A tyrosine is the lone aromatic residue at this site on the target, a DUF7344 domain-containing protein, where it lies among lysines, hydroxyl groups and aliphatic side chains. A 75-residue minibinder meets the site with its third and fourth helices.

Target sequence: MTASIDESTDDQLELTEDVIFSLLASQRRRDLLRYVAHAGAEVPISMITEHVTGNETDGGVPSTKSQLKAVYVSLYQTHIPQLVEAGVVEYDPDTKVVRLTQRAEPLLAYLSFDPTATDRGLLAKVFRRRRDHEVE

Starting binder: SDEKQRLIEQLRREGAKNPEFARVIERFIERFVERGDTSAYAVAHEAVFQLWVQGRISDEAYDLLFELYEVVKRQ

The predicted pose of the binder on its target:
């Protein structure tokens, strides 16, 4: 029995719950993650900025240019760097596009779950169906 | 349409003030307006957005690209 001692590489390590919840503690980071996931492809920071700003001006009031710039600064200087450092997104400084990595998957799983809107019967059906589809 | 041509003229007036903006909008006009390449908007928008957040073009110049895109898309 000589195969029992393995150590995972940094590429294989899961994010801790503390890191996940820290990353999810910002509405702007949550909005970015949802938007890029929905796009299914690389998204320019300008479009992310407009999307996030639009969410913050709900109620039919158009976004001001000042609001748009403030969101851009926060995304460019704070939120995107934090997501990059955690390996959740990649940012190309030449093309200005953001893409998700595989490490985003657990964050997206948390974001798709809304415990305030879900009754117990629906959750039971979802978890049973997923377990039935698991192979191995 | 008359609206399309007026927006192109306004964009070109703003381009006269900023050569980088001019290059971006002329490439957009060629690719999207003349050739129907719908992928051209995302590229042009990002370039114009970067000029705008750097303070190198006005709020009005920033808005004109989207306005032209919407007018042409409706046609």
């Amino acid at each position: 029995m000589t195969a029992s001692i393995d150590e995972s590489t940094d590429d294989q390590l899961e994010l801790t719950e503390d890191v996940i919840f820290s990353l999810l503690a910002s509405q702007r980071r949550r909005d970015l993650l949802r938007y890029v996931a929905h796009a299914g492809a690389e998204v320019p920071i300008s479009m992310i900025t407009e999307h996030v700003t639009g969410n913050e001006t709900d109620g039919g009031v158009p976004s001001t240019k000042s609001q748009l710039k403030a969101v851009y600064v926060s995304l460019y200087q704070t939120h995107i760097p934090q997501l990059v450092e955690a390996g959740v997104v990649e940012y190309d400084p030449d093309t200005k596009v953001v893409r998700l990595t595989q490490r985003a998957e657990p964050l997206l799983a948390y974001l798709s779950f809304d415990p305030t809107a879900t009754d117990r019967g629906l959750l039971a059906k979802v978890f049973r169906r997923r377990r039935d589809h698991e192979v191995e | 349409s008359d609206e399309k041509q007026r927006l192109i003229e306004q964009l070109r007036r703003e381009g006269a003030k900023n050569p980088e903006f001019a290059r971006v909008i002329e490439r957009f006009i060629e690719r999207f307006v003349e050739r129907g390449d719908t992928s051209a908007y995302a590229v042009a928008h990002e370039a114009v957005f970067q000029l705008w957040v750097q303070g190198r073009i006005s709020d009005e110049a920033y808005d004109l690209l989207f306005e032209l895109y919407e007018v042409v898309k409706r046609q």

None of these binders has been made or assayed; all structures and binding effects are predictions. Each mutant is built on and compared with the reference, the best design so far, and its substitutions carry forward only where stated.

## Mutant 1: F49I and Q50E

F49I and Q50E alter binder helix 3, where Phe49 rests against target Ser46, Thr49 and Tyr72, and Gln50 against target Lys96. The predicted effect on binding is strongly unfavorable. The mutant has no reliable placement on the target. Loss of the aromatic ring or the added charge could be responsible.

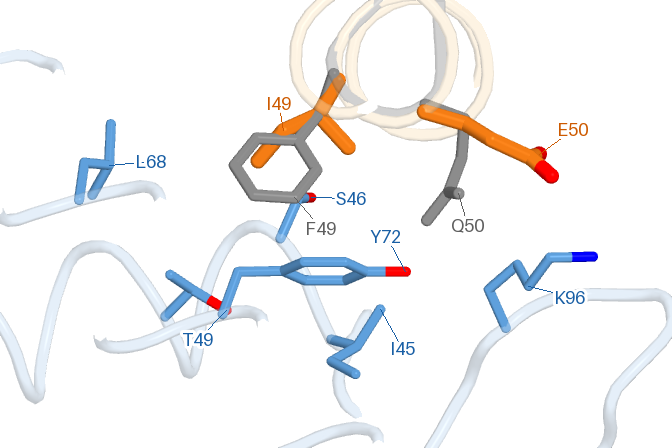
F49I and Q50E are laid onto the reference pose, with old side chains gray, new ones orange, and target residues, including Thr49, Tyr72 and Lys96, blue. The close-ups each come from a single predicted structure, whose polar contacts are dashed; only those that persist from model to model count as bonds in the text.

## Mutant 2: A42S and D59Q

Binder Ala42, on helix 3, only grazes target Met47, while binder Asp59, on helix 4, lies against target Lys65. Given A42S and D59Q, the binder is expected to bind worse. The serine meets target Pro44, but the glutamine has no lasting partner. Binder Glu46 and the Trp52 backbone gain hydrogen bonds, while binder Trp52, Val53 and Tyr62 lose packing, which may outweigh the gains.

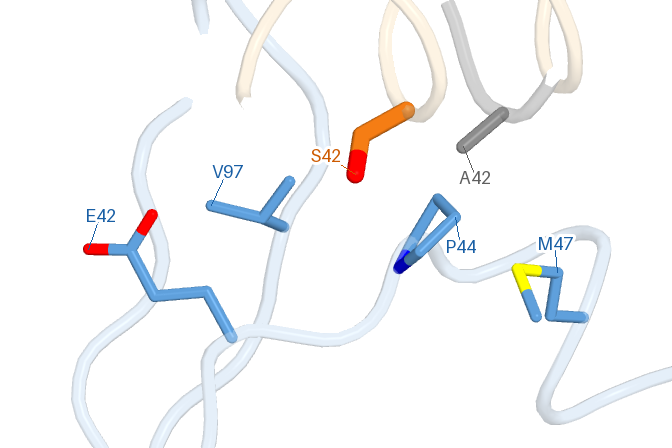
A42S is shown with target Pro44 and Met47.

## Mutant 3: A42P and H45N

A42P replaces the alanine near target Met47, and H45N replaces a helix 3 histidine hydrogen-bonded to target Ser46 and Glu50. Computationally, this binder compares favorably with the reference, and both substitutions carry forward. The proline settles against target Met47 as binder Tyr41 loses that contact, and the asparagine keeps only the bond to target Glu50. The proline ring may suit the nonpolar methionine, but neither substitution can be credited alone.

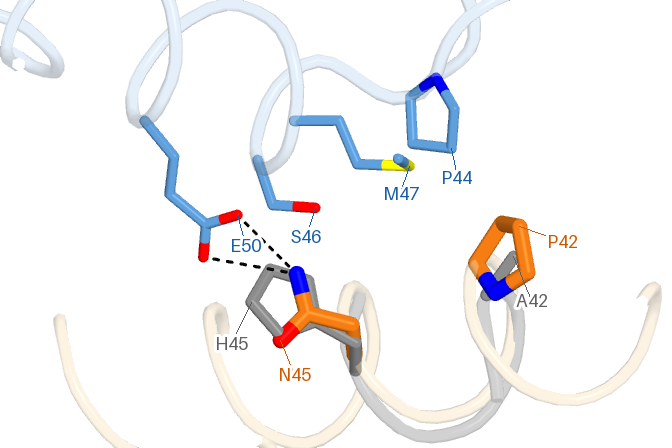
A42P and H45N are shown with target Pro44, Ser46, Met47 and Glu50.

## Mutant 4: E46D and F49K

Binder Glu46, on helix 3, touches target Pro44 and Lys96 and hydrogen-bonds to the backbone and side chain of target Ser46. Binder Phe49 contacts target Ser46, Thr49, Leu68 and Tyr72. The mutant with E46D and F49K is predicted to bind far less tightly than the reference. No convincing complex emerges. Aspartate may fall short of the serine, and lysine would bring a charge to a surface that held a nonpolar ring.

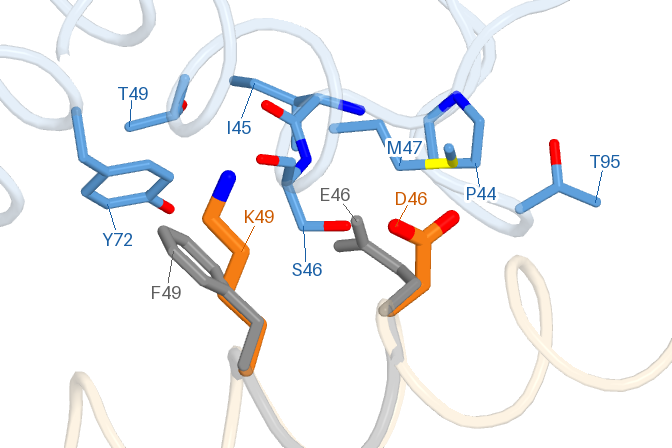
E46D and F49K are laid onto the reference pose near target Pro44, Ser46, Thr49 and Tyr72.

## Mutant 5: F49L

F49L alone removes the binder ring that sits against target Ser46, Thr49, Leu68 and Tyr72. So edited, the binder is expected to bind much less strongly. Its position on the target becomes uncertain. Since leucine is also hydrophobic, the site probably depends on the size and flat shape of phenylalanine.

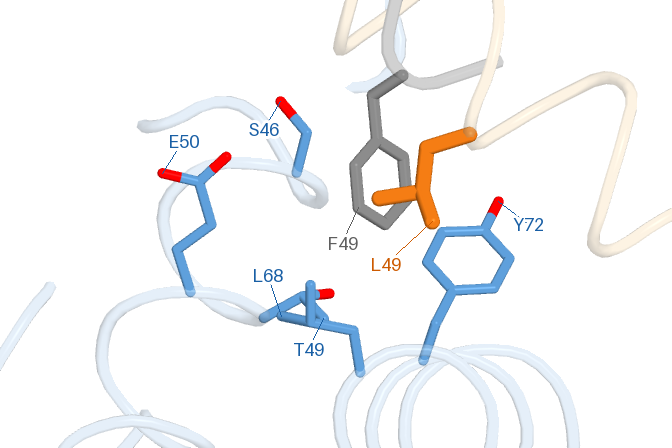
F49L is shown with target Ser46, Thr49, Leu68 and Tyr72.

## Mutant 6: W52D and Y62N

Binder Trp52, on helix 3, covers target Lys65, Leu68 and Lys69. Binder Tyr62, on helix 4, touches target Lys65 and Leu68 and hydrogen-bonds to target Glu50. With W52D and Y62N, the modelled complex seems far more loosely bound. No dependable binding geometry remains. Short polar side chains probably cannot replace the rings covering the leucine and the hydrocarbon stems of the lysines.

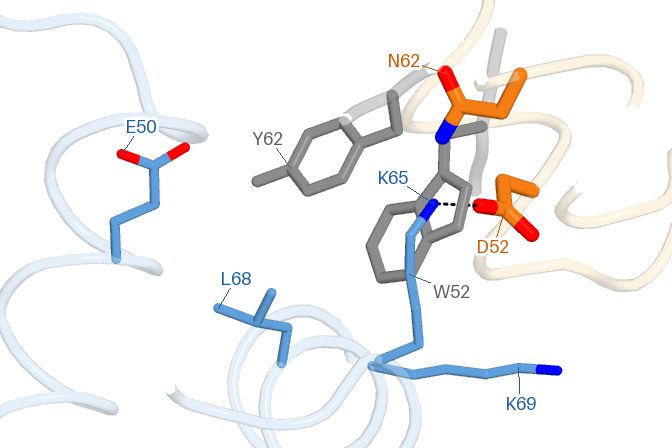
W52D and Y62N are shown with target Glu50, Lys65, Leu68 and Lys69.

## Mutant 7: N45Q

N45Q lengthens the binder amide that hydrogen-bonds to target Glu50. The computed effect on binding is strongly unfavorable. Glutamine keeps that bond, so the contacts do not explain the loss. Its extra methylene may make the side chain harder to accommodate or hold still.

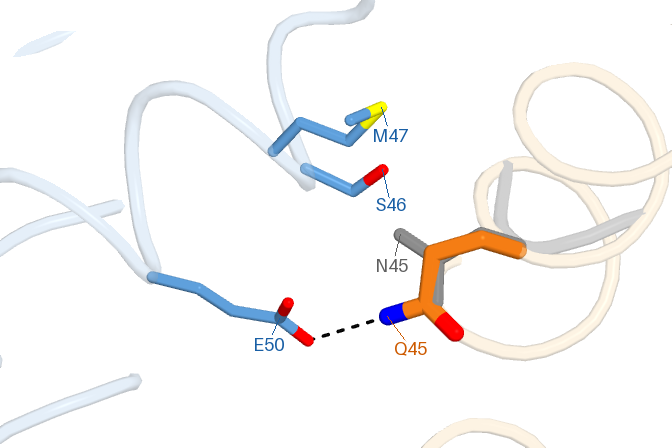
N45Q is shown with target Ser46, Met47 and Glu50, with the reference binder laid onto the new pose.

## Mutant 8: E46R and D59E

Binder Glu46 engages target Pro44, Ser46 and Lys96, and binder Asp59 touches target Lys65. Given E46R and D59E, the binder is predicted to bind far worse. It docks differently, with the arginine against target Glu50 and the new glutamate in a salt bridge with target Lys69. These pairings apparently fail to compensate for the original arrangement around target Ser46.

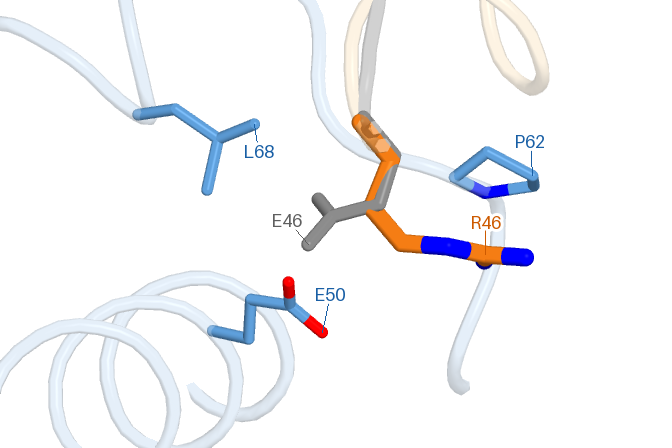
E46R is shown with target Glu50, Pro62 and Leu68, with the reference binder laid onto the new pose.

## Mutant 9: D59E

D59E alone extends the binder acid beside target Lys65. Computationally, this binder compares very unfavorably with the reference. Glutamate retains both the charge and the lysine contact, leaving the loss unexplained by contacts. Side-chain length may matter here even when the charges are complementary.

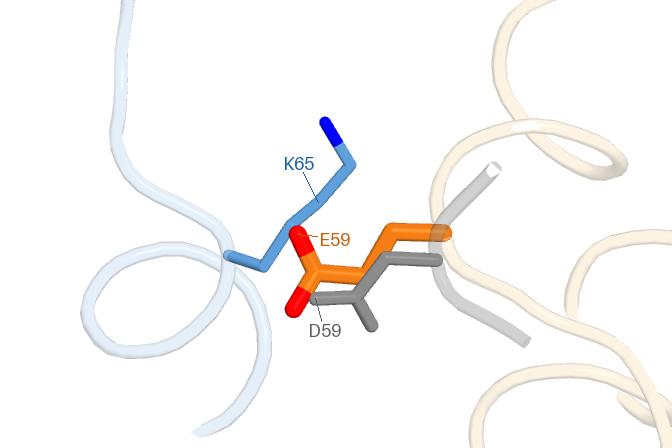
D59E is shown with target Lys65.

## Mutant 10: N45S

N45S shortens the binder side chain bonded to target Glu50. This mutant is predicted to bind far less tightly than the reference. The serine loses that bond and merely brushes target Ser46, while binder Tyr62 loses contact with target Leu68. Serine is probably too short to reach the glutamate.

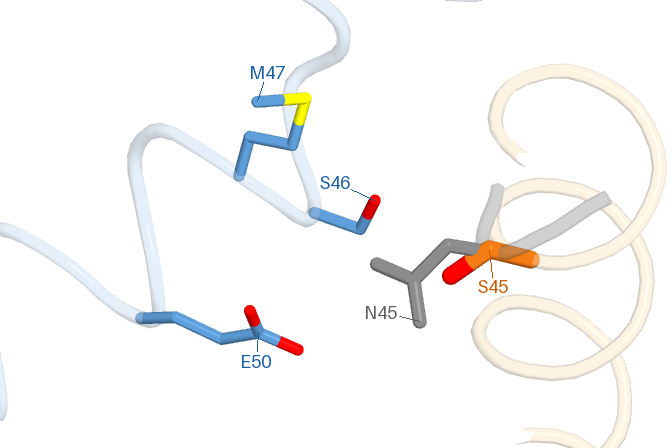
N45S is shown with target Ser46, Met47 and Glu50.

## Mutant 11: V53Y

V53Y enlarges a helix 3 residue of the binder that touches target Tyr72. So edited, the binder is expected to bind more strongly, and it becomes the reference. The new tyrosine spans target Lys69 and Tyr72. Binder Tyr41 also regains target Met47, and binder Asn45 adds a hydrogen bond to target Ser46. The ring plausibly covers surface beyond valine's reach and helps seat the whole helix.

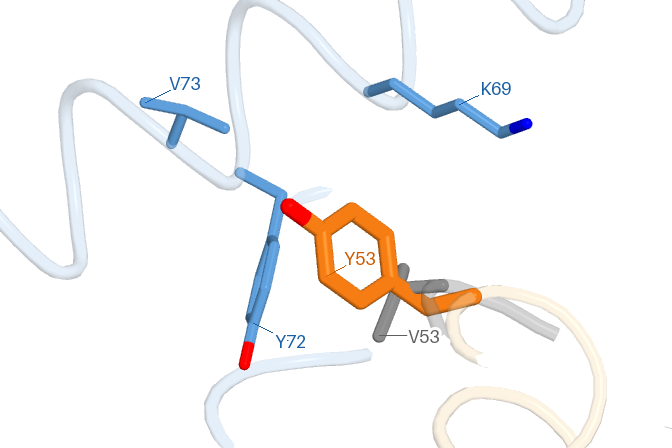
V53Y is shown with target Lys69, Tyr72 and Val73.

## Mutant 12: P42K

Binder Pro42 now lies against target Pro44 and Met47. With P42K, the modelled complex seems more loosely bound. Lysine keeps both contacts, but binder Tyr41 parts from target Met47, and binder Phe49 from target Leu68. The compact, rigid proline may position its neighbors better than a flexible chain does.

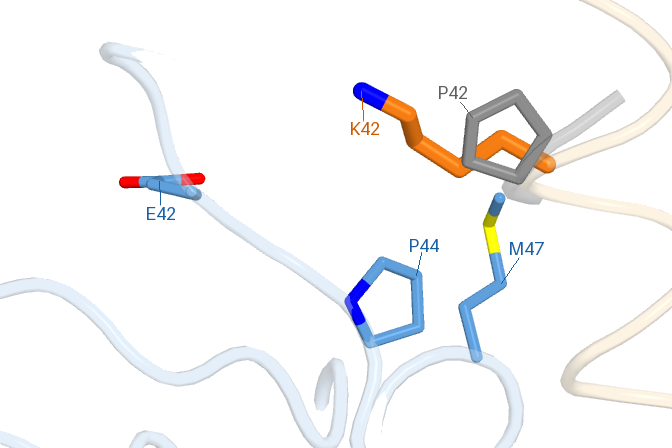
P42K is shown with target Glu42, Pro44 and Met47.

## Mutant 13: E46W

E46W replaces the binder glutamate that bonds to target Ser46 and touches target Pro44 and Lys96. The predicted effect on binding is strongly unfavorable. The mutant cannot be placed with confidence. An indole is probably too bulky here, and it lacks oxygen atoms to accept hydrogen bonds from the serine.

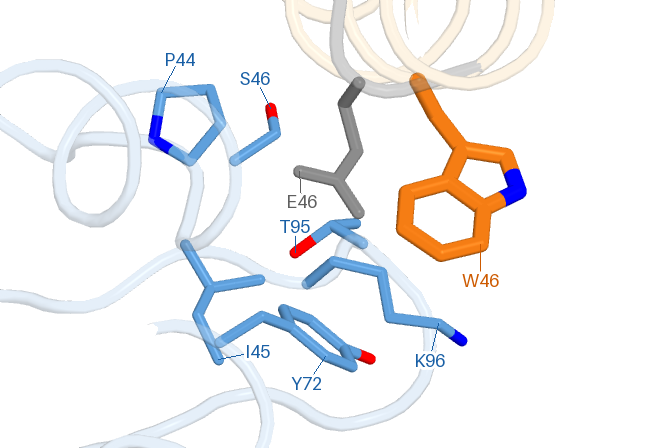
E46W is shown with target Pro44, Ser46, Tyr72 and Lys96.

## Mutant 14: F49L and Q50R

Binder Phe49 contacts target Ser46, Thr49, Leu68 and Tyr72, while binder Gln50 touches target Lys96 and, in this reference, hydrogen-bonds to target Tyr72. Given F49L and Q50R, the binder is expected to bind far worse. No well-defined complex results. F49L was already damaging alone, so the role of arginine, which might repel the lysine, is unresolved.

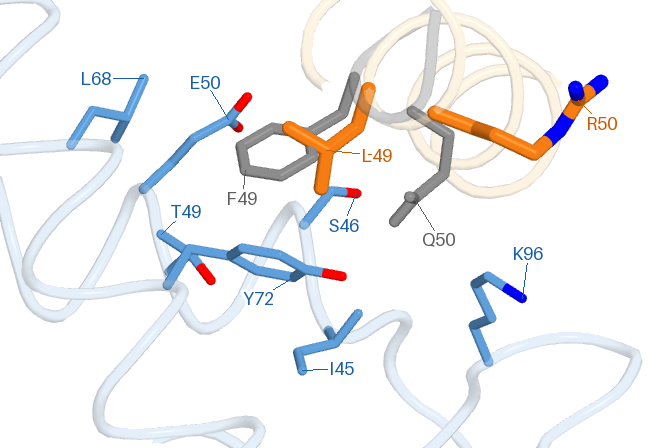
F49L and Q50R are laid onto the reference pose near target Thr49, Leu68, Tyr72 and Lys96.

## Mutant 15: E46Q and E67Q

E46Q and E67Q neutralize two binder acids: Glu46, which engages target Pro44, Ser46 and Lys96, and Glu67 on helix 4, which has no persistent target contact. Computationally, this binder compares favorably with the reference, and both substitutions carry forward. Binder Gln46 preserves the glutamate's contacts and adds a hydrogen bond from its own backbone to target Ser46, while binder Gln67 still lacks a partner. The added bond may help, as may the reduced negative charge, but the two substitutions' effects cannot be separated.

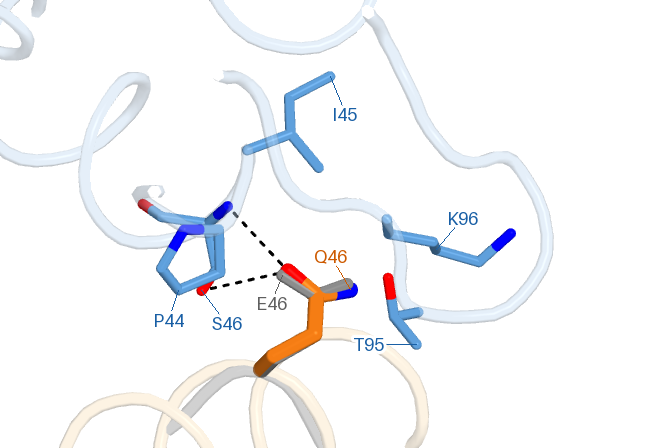
E46Q is shown with target Pro44, Ser46 and Lys96, with the previous binder laid onto the new pose.

## Mutant 16: F49Y and Y62R

Binder Phe49 rests on target Ser46, Thr49 and Tyr72, and binder Tyr62 engages target Glu50, Lys65 and Leu68. The mutant with F49Y and Y62R is predicted to bind far less tightly than the reference. It has no trustworthy docked position. The added hydroxyl may crowd a snug site, or the arginine may sit poorly beside target Lys65.

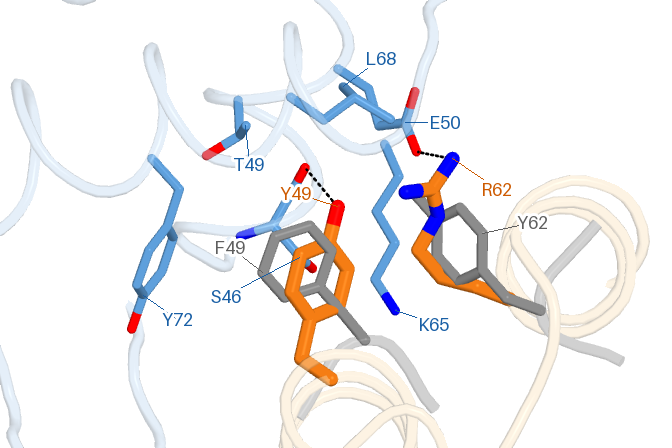
F49Y and Y62R are shown with target Thr49, Glu50, Lys65, Leu68 and Tyr72.

## Mutant 17: W52D

W52D alone removes the binder indole lying across target Lys65, Leu68 and Lys69. So edited, the binder is expected to bind much less strongly. Its interface is no longer well defined. Although an acid could in principle pair with either lysine, this patch appears to reward broad nonpolar coverage more than opposite charge.

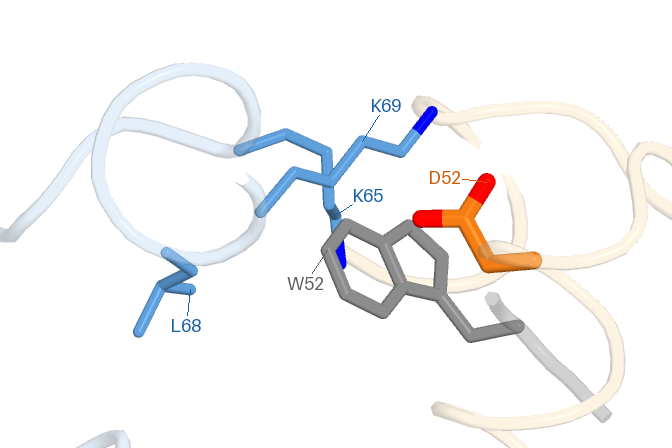
W52D is shown with target Lys65, Leu68 and Lys69.

## Mutant 18: N45Y and D59N

Binder Asn45 bonds to target Ser46 and Glu50 and touches target Met47, and binder Asp59 adjoins target Lys65. With N45Y and D59N, the modelled complex seems far more loosely bound. Both new residues touch the same partners, but the tyrosine bonds only to target Glu50. Binder Tyr41 loses target Met47, binder Pro42 loses target Pro44, and the binder Gln46 backbone releases target Ser46. The ring may wedge this end of the helix away, and the missing negative charge may also contribute.

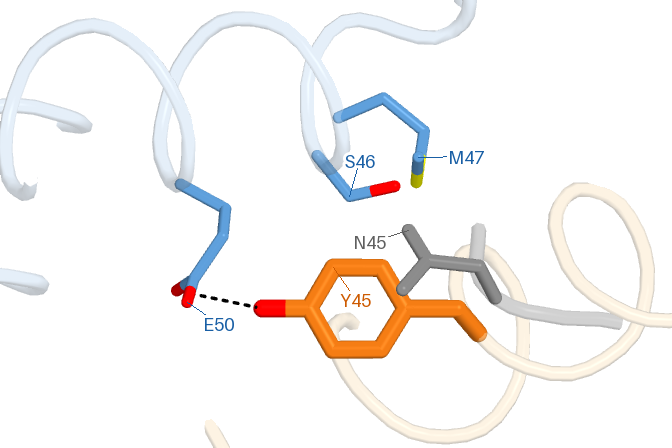
N45Y is shown with target Ser46, Met47 and Glu50.

## Mutant 19: P42S and F49R

P42S replaces the binder proline against target Pro44 and Met47, and F49R replaces the ring against target Ser46, Thr49 and Tyr72. The computed effect on binding is strongly unfavorable. No credible bound arrangement is found. Losing the phenylalanine could be sufficient, as F49L suggests, although the serine may add to the cost.

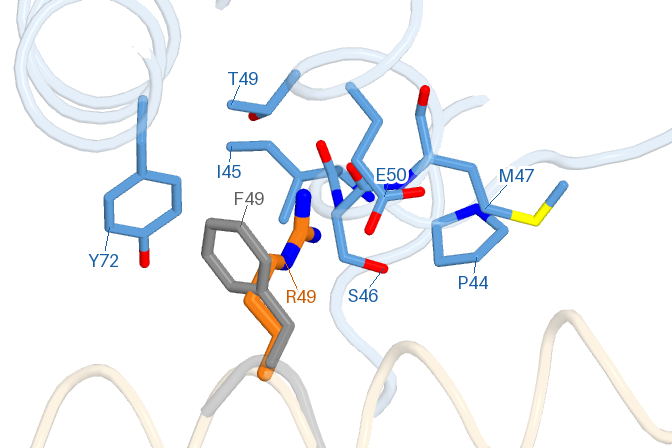
F49R is laid onto the reference pose near target Ser46, Thr49 and Tyr72.

## The final design

The best design is mutant 15, which carries A42P, H45N, E46Q, V53Y and E67Q. It is predicted to bind far better than the starting binder, through a confidently modelled interface.

Final binder: SDEKQRLIEQLRREGAKNPEFARVIERFIERFVERGDTSAYPVANQAVFQLWYQGRISDEAYDLLFQLYEVVKRQ

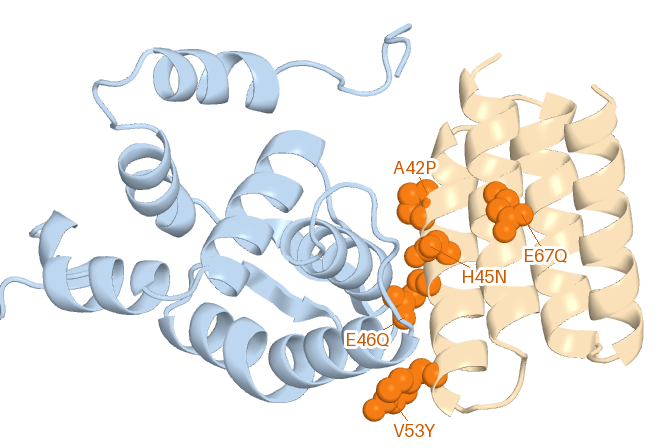
The final complex is shown with the target pale blue, the binder pale orange, and side chains that differ from the start as orange spheres.

The predictions favor a binder with an aromatic core: Phe49 against target Ser46, Thr49 and Tyr72, Trp52 across target Lys65, Leu68 and Lys69, and Tyr53 over target Lys69 and Tyr72. Binder Tyr62 extends this core and bonds to target Glu50, although it is never varied alone.

Beside the core, they favor polar side chains of closely matched length. These are binder Asn45 for target Ser46 and Glu50, glutamine or glutamate at binder position 46 for target Ser46, and binder Asp59 beside target Lys65, which also forms a salt bridge with binder Asp63. At the edges, binder Tyr41 and a compact Pro42 cover target Met47, and binder Gln50 meets target Lys96.

The predictions argue against replacing binder Phe49, even with leucine, or trading binder Trp52 for an acid. They also disfavor lysine at binder position 42, a longer or shorter residue in place of asparagine at 45, bulk at 46 and a longer acid at 59.